Q: The target is a sigma-70 family RNA polymerase sigma factor from an unclassified Methylibium.

Target sequence: MTPSTADTAATVRNEQLHQHGALVRRIAKRMRARLPANVEMDELLQAGLIGLNEAITRFEESFGASFDTYASRRIEGAMLDSLRAADTLSRDARAHQRAIRAAVQALEHRLLRPPRAME

Starting minibinder: MEEEILKIMVELAEEVIEESKDGKTSLEEAKFNGMQKFLNELLDKGISNKEADKLLKKFRKLVKEMEEEELKQ

Backbone model:
């Protein structure tokens, strides 16, 4: 940081957020293409900006990865986290489906106790 | 501080709408630019990432409302 004023710190941060905006947009486009049509691009971009800011704040050269690599992981993770939080009901529905499938399998095999961890 | 954040939010939302009318910047790009600027303002004021995320959602709603109002004209 080379501050002489608070405006200098804000300018540097704004430049970093702007500089890596293309990365956020690229990741969002890639993810949007694999998601249901009702997922809004703006929602992914919002989550991605939060993830980018966290990457800017937390990046250390000792991580052994480039900033772009580290930031990409944080941006994508933030987008996925946002989608899971927003999709609470779908999550419950998937858990319910898994429970139903397990119950059906147990009946079909007449299991007296649950299978061990290797199966 | 709440009044100041709201004023900044409105000003930036208006900027998004004006920018999108220019023909040089798409509405999607203008919205993204506005979110970047708003986030920077919030962080400068010490707003946490969690609160900034909530305020960004309100920003997006405001822009959408302004966009819809423009279309009625």

A: All structures and shifts in binding described here are computed, not measured.

Q: Would a binder with L39I and D53L be predicted to lose grip?

A: Yes, its modelled grip loosens greatly. In the binder's second helix, Ile39 touches target Leu49 and Ile50, as leucine does. In its third, Leu53 gives up aspartate's hydrogen bonds to target Gln46 and its contact with Ile50. Binder Asn49 also loses its hydrogen bond to target Asn53. These polar losses may explain the drop.

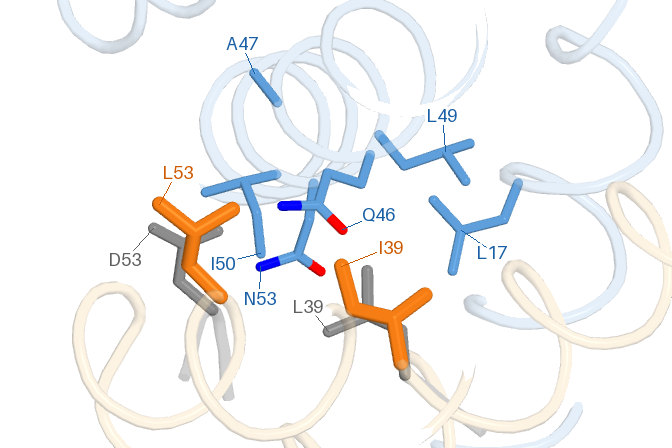
L39I and D53L near target Gln46, Leu49 and Ile50, with old side chains gray, new ones orange and target residues blue. These views use one predicted model apiece and draw its polar contacts as dashes; the description keeps to bonds found in a majority of the models.

Q: Can a design with E29L and D53L out-bind the parent sequence, still the starting binder?

A: No, it is predicted to fall far short. Leu29 rests against target Arg25, which glutamate only grazes. Leu53 keeps a backbone hydrogen bond to target Gln46, but its side chain cannot supply the other, and it leaves Ile50. Both D53L designs suffer, suggesting this spot suits a polar residue.

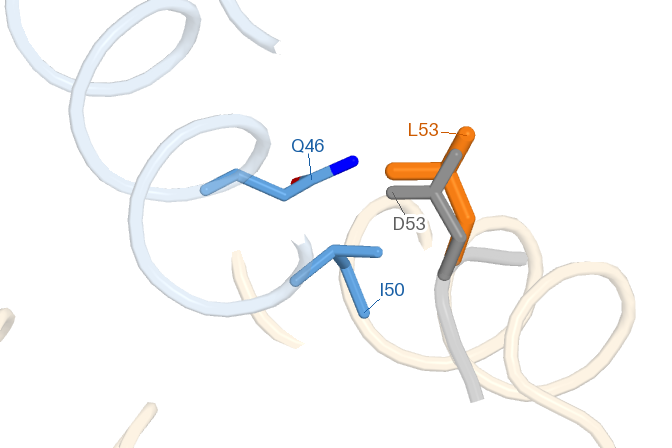
D53L beside target Gln46 and Ile50.

Q: Do Q36F and N40A enhance binding?

A: No, they reduce predicted binding. In the second helix, Phe36 keeps contact with target Leu49 but trades glutamine's hydrogen bond to the Leu17 backbone for packing against that residue. Ala40 hardly reaches target Asn14, which asparagine lies against. Either loss could matter.

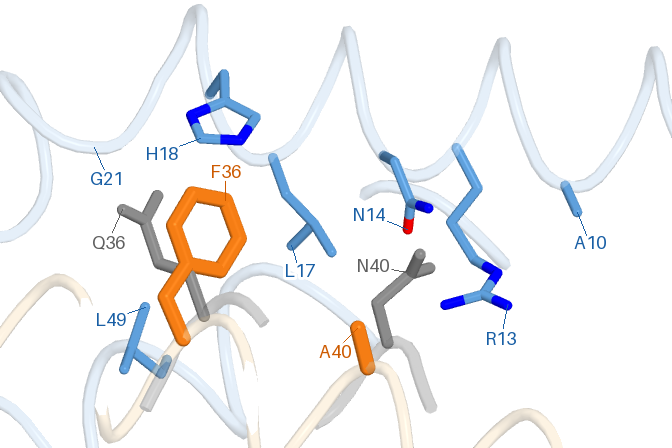
Q36F and N40A near target Asn14, Leu17 and Leu49.

Q: How would you describe the impact of F32I with N49V?

A: Strongly negative, in the model. The binder's Phe32 spans target Gly21, Val24, Arg25, Leu45 and Leu49; the smaller isoleucine misses Gly21 and Leu49. Binder Val49 still touches target Ile50 but cannot hydrogen-bond to Asn53. Both helices thus appear less well anchored.

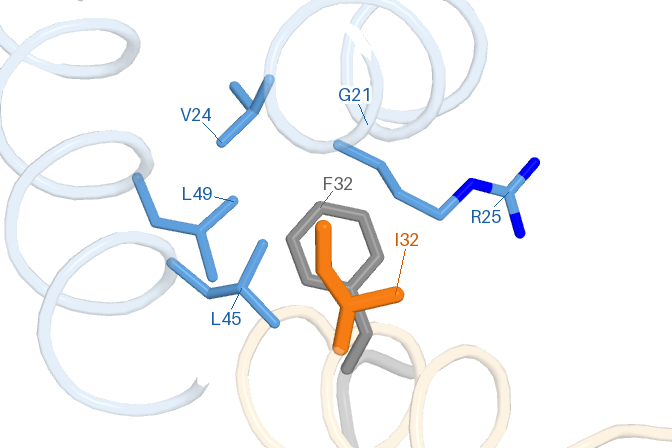
F32I among target Gly21, Val24, Arg25, Leu45 and Leu49.

Q: Verdict on Q36M with N40Y?

A: Predicted to be about neutral, so the parent sequence stays. Met36 loses the hydrogen bond to target Leu17 but touches His18 as well as Leu49. Tyr40 keeps target Asn14 and adds Leu17. The extra packing may offset the lost bond.

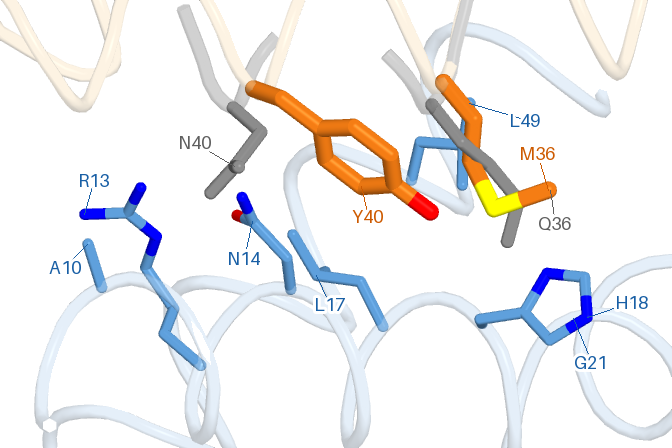
Q36M and N40Y near target Asn14, Leu17, His18 and Leu49.

Q: Good or bad for binding: F32W with K57Q?

A: Bad, by prediction. Trp32 meets the same target residues as phenylalanine, and position 57, in the third helix, only brushes target Gln46 either way. Binder Asn40 even gains a hydrogen bond to target Asn14, so the contacts leave this decline unexplained.

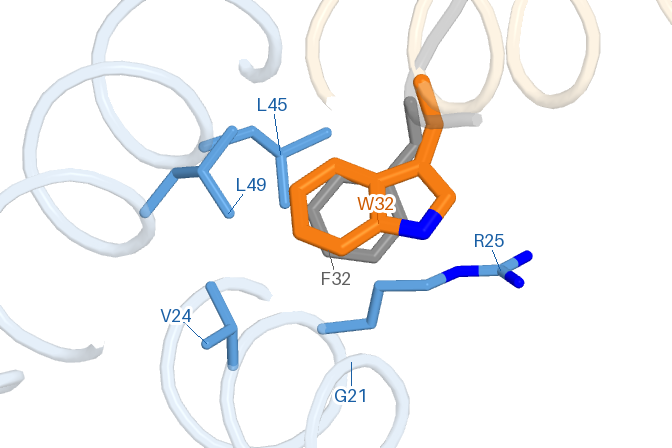
F32W against target Gly21, Val24, Arg25, Leu45 and Leu49.

Q: Would F32W with D53N cost the binder grip?

A: Yes, its predicted grip loosens. Binder Asn53 preserves aspartate's contacts, but Trp32 loses target Arg25. Binder Gln36 shifts toward target His18, giving up its Leu17 hydrogen bond and Leu49 contact. Both tryptophan designs decline, so the larger ring may fit poorly, though it never appears alone.

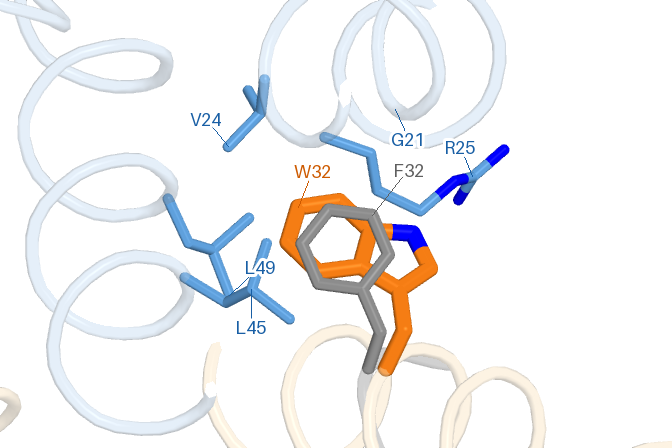
F32W near target Val24, Arg25 and Leu45.

Q: Can A52V with R60H out-bind the parent sequence?

A: No, the prediction puts it far behind. Position 52 barely reaches the target with either residue. The binder's Arg60, in the third helix, forms a salt bridge with target Glu40 and a hydrogen bond to Gln46. Histidine loses both, bonding to target Glu43 instead. Shorter and mostly uncharged, it probably suits this acidic patch less well.

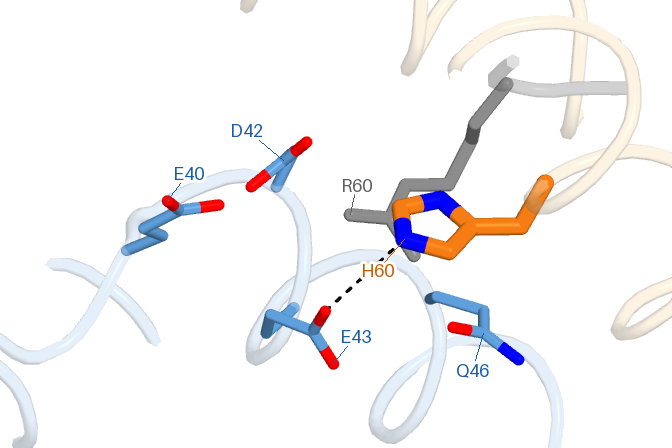
R60H facing target Glu40, Asp42, Glu43 and Gln46.

Q: Do K31R and Q36I enhance binding?

A: Yes, they enhance predicted binding, and this design becomes the parent sequence. In the second helix, Arg31 forms a salt bridge with target Asp42, which lysine scarcely touches. Ile36 gives up glutamine's hydrogen bond but nestles against target Leu17, His18 and Leu49. Binder Lys64 also pairs with target Glu40. Charge matching and nonpolar packing may both contribute.

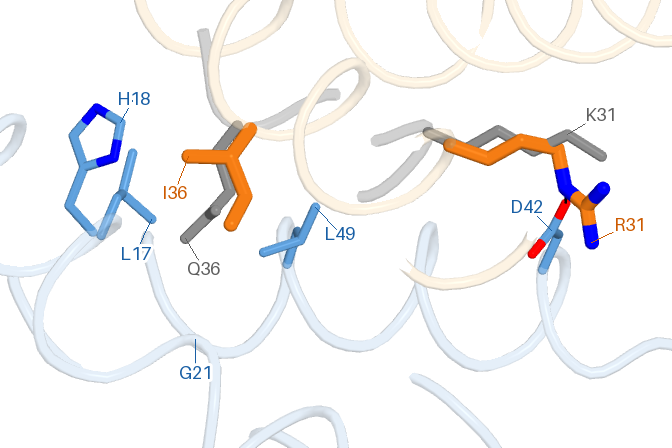
K31R and Q36I with target Asp42, Leu17, His18 and Leu49.

Q: What is the impact of F32V with M35K?

A: Very negative, most likely, and the model cannot place the binder reliably. Valine is much smaller than the ring covering target Val24, Leu45 and Leu49, while lysine puts a charge where binder Met35 lies against target Gln46. Either could undermine the second helix's nonpolar face.

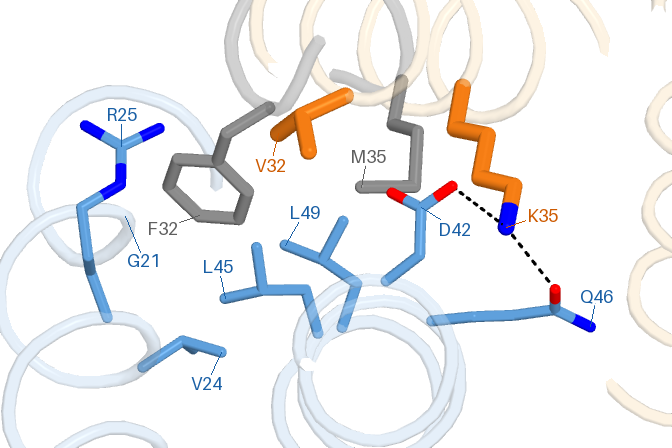
F32V and M35K near target Val24, Leu45, Gln46 and Leu49.

Q: Verdict on L43Y with R60P?

A: Highly detrimental, as modelled. Binder Tyr43 exchanges leucine's contact with target Arg13 for Leu17 and adds a hydrogen bond to Asn53. Pro60 touches only target Asp42, losing arginine's salt bridge and hydrogen bond. Those losses, and proline's tendency to disrupt helices, are plausible causes.

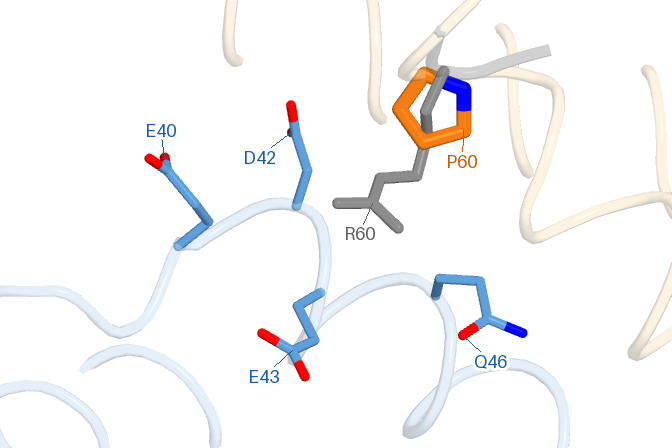
R60P opposite target Glu40, Asp42, Glu43 and Gln46.

Q: Good or bad for binding: E29V with K37E?

A: Very bad in the prediction, with no trustworthy bound arrangement. The binder's Glu29 and Lys37 merely skim target Arg25 and His18, respectively, so direct contacts offer little explanation. Valine's weak helix preference or the charge reversal might be involved.

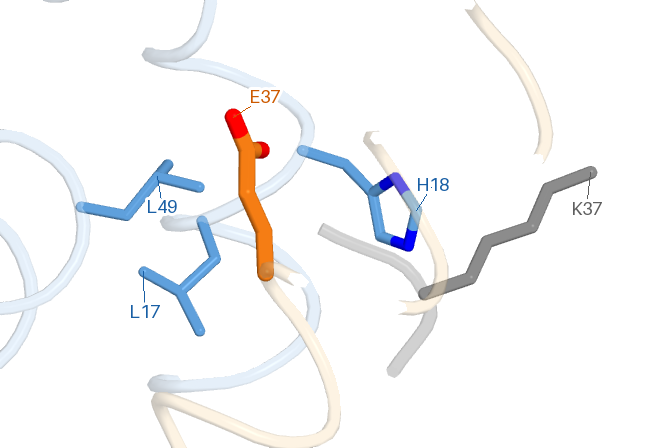
K37E overlaid on the parent's pose, near target Leu17 and His18.

Q: With M35K and N49S, would the binder lose grip?

A: Yes, its computed grip weakens sharply. Lys35 keeps methionine's contact with target Gln46 and forms a salt bridge with Asp42, but binder Arg31 loses its own bridge there, and binder Arg60 leaves Gln46. Ser49 retains the hydrogen bond to target Asn53 while losing Ile50 and Glu54. The added charge may compete with existing pairs.

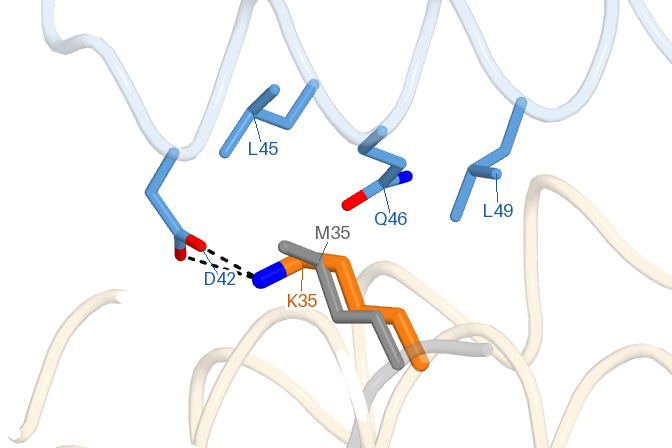
M35K beside target Asp42, Gln46 and Leu49.

Q: Can E28Y with L39P out-bind the parent sequence?

A: No, it is expected to fall far short, and its placement is uncertain. Tyr28 removes a negative charge near target Asp42, which could help. However, Pro39 replaces a leucine that contacts target Leu17, Leu49 and Ile50, and may kink the second helix.

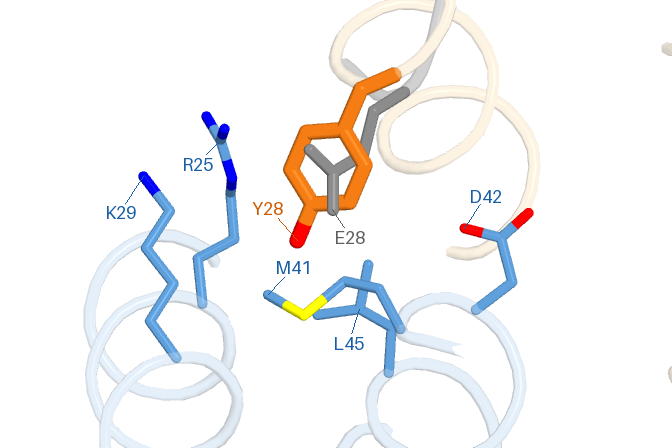
E28Y superimposed on the parent's pose, near target Arg25, Met41 and Asp42.

Q: Do F32P and L56F enhance binding?

A: No, they greatly reduce modelled binding. Pro32 keeps only target Arg25 and Leu45 from the ring's broad footprint and probably strains the helix. In the third helix, Phe56 extends leucine's contact with target Gln46 to Leu49 and Ile50, evidently without rescuing the design.

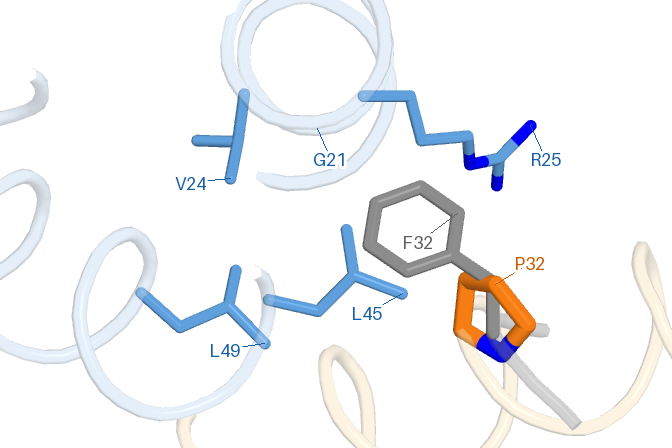
F32P near target Val24, Arg25, Leu45 and Leu49.

Q: How would you describe the impact of L56Q with K57A?

A: Strongly negative, by computation. Gln56 still touches target Gln46, and Ala57 gains a backbone hydrogen bond to it, but binder Arg60 loses its salt bridge with target Glu40. That loss, or a polar group replacing leucine in the interface, may be responsible.

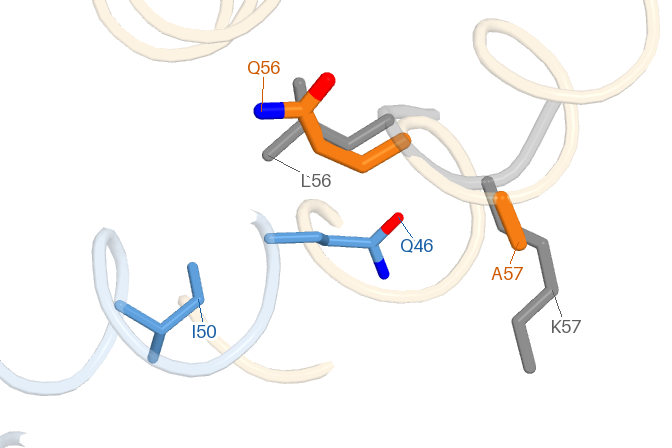
L56Q and K57A near target Gln46 and Ile50.

Q: Verdict on L39M with L56F?

A: Predicted to be very detrimental. Met39 keeps target Ile50 and reaches Asn53, but abandons Leu17 and Leu49. Phe56 touches only target Gln46, as leucine does. Leucine's shape may fit position 39 better, although the effects cannot be separated.

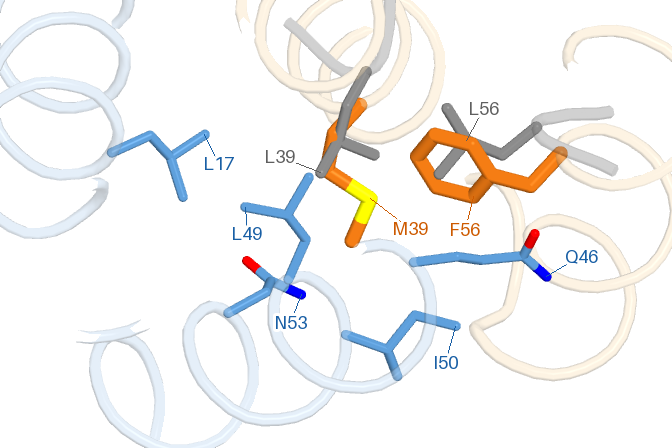
L39M and L56F among target Leu17, Gln46, Leu49, Ile50 and Asn53.

Q: Good or bad for binding: L27F with N40I?

A: Good, the model says, and both changes are kept. Position 27, in the second helix, makes no consistent target contact with either residue. Ile40 keeps asparagine's contact with target Asn14 and adds Leu17 and His18. That wider packing is the likelier cause, though Phe27 could act indirectly.

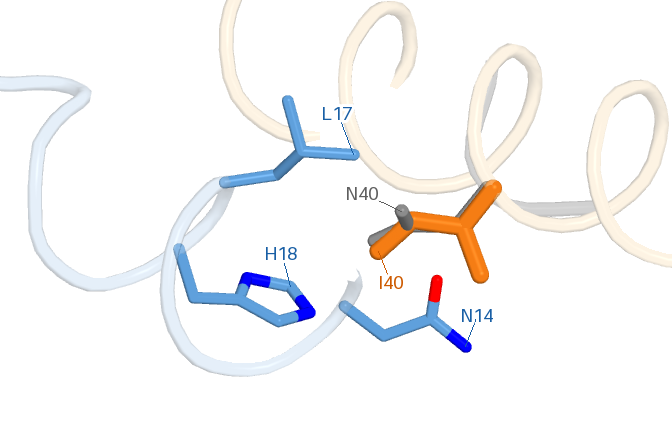
N40I against target Asn14, Leu17 and His18.

Q: Which design is best overall?

A: The one carrying L27F, K31R, Q36I and N40I, predicted to bind far better than the start, with a confidently modelled interface.

Final sequence: MEEEILKIMVELAEEVIEESKDGKTSFEEARFNGMIKFLIELLDKGISNKEADKLLKKFRKLVKEMEEEELKQ

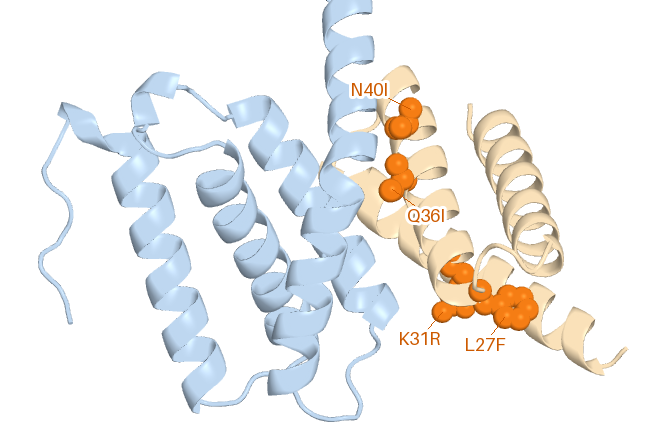
The final complex, with the target pale blue, the binder pale orange and the changed side chains as orange spheres.

Q: What does this target want from a binder?

A: The predictions favor a nonpolar face bordered by matched charges, though paired changes make each preference an inference. On the binder's second helix, Phe32 covers the patch around target Gly21, Val24 and Leu45. Met35, Leu39, Leu43 and the isoleucines at 36 and 40 extend that face, which covers target Leu17, His18 and Leu49. Binder Leu56 adds packing against target Gln46.

Around this, they favor long, positive side chains toward the acidic patch: binder Arg31 for target Asp42, and binder Arg60 for target Glu40. Binder Asp44 pairs with target Arg13, while binder Asp53 and Asn49 supply hydrogen bonds to target Gln46 and Asn53, respectively.

The predictions argue against resizing the ring at binder position 32, replacing Leu39, Leu56 or Arg60, putting lysine at 35, making 49 or 53 nonpolar, and placing proline in either contact helix.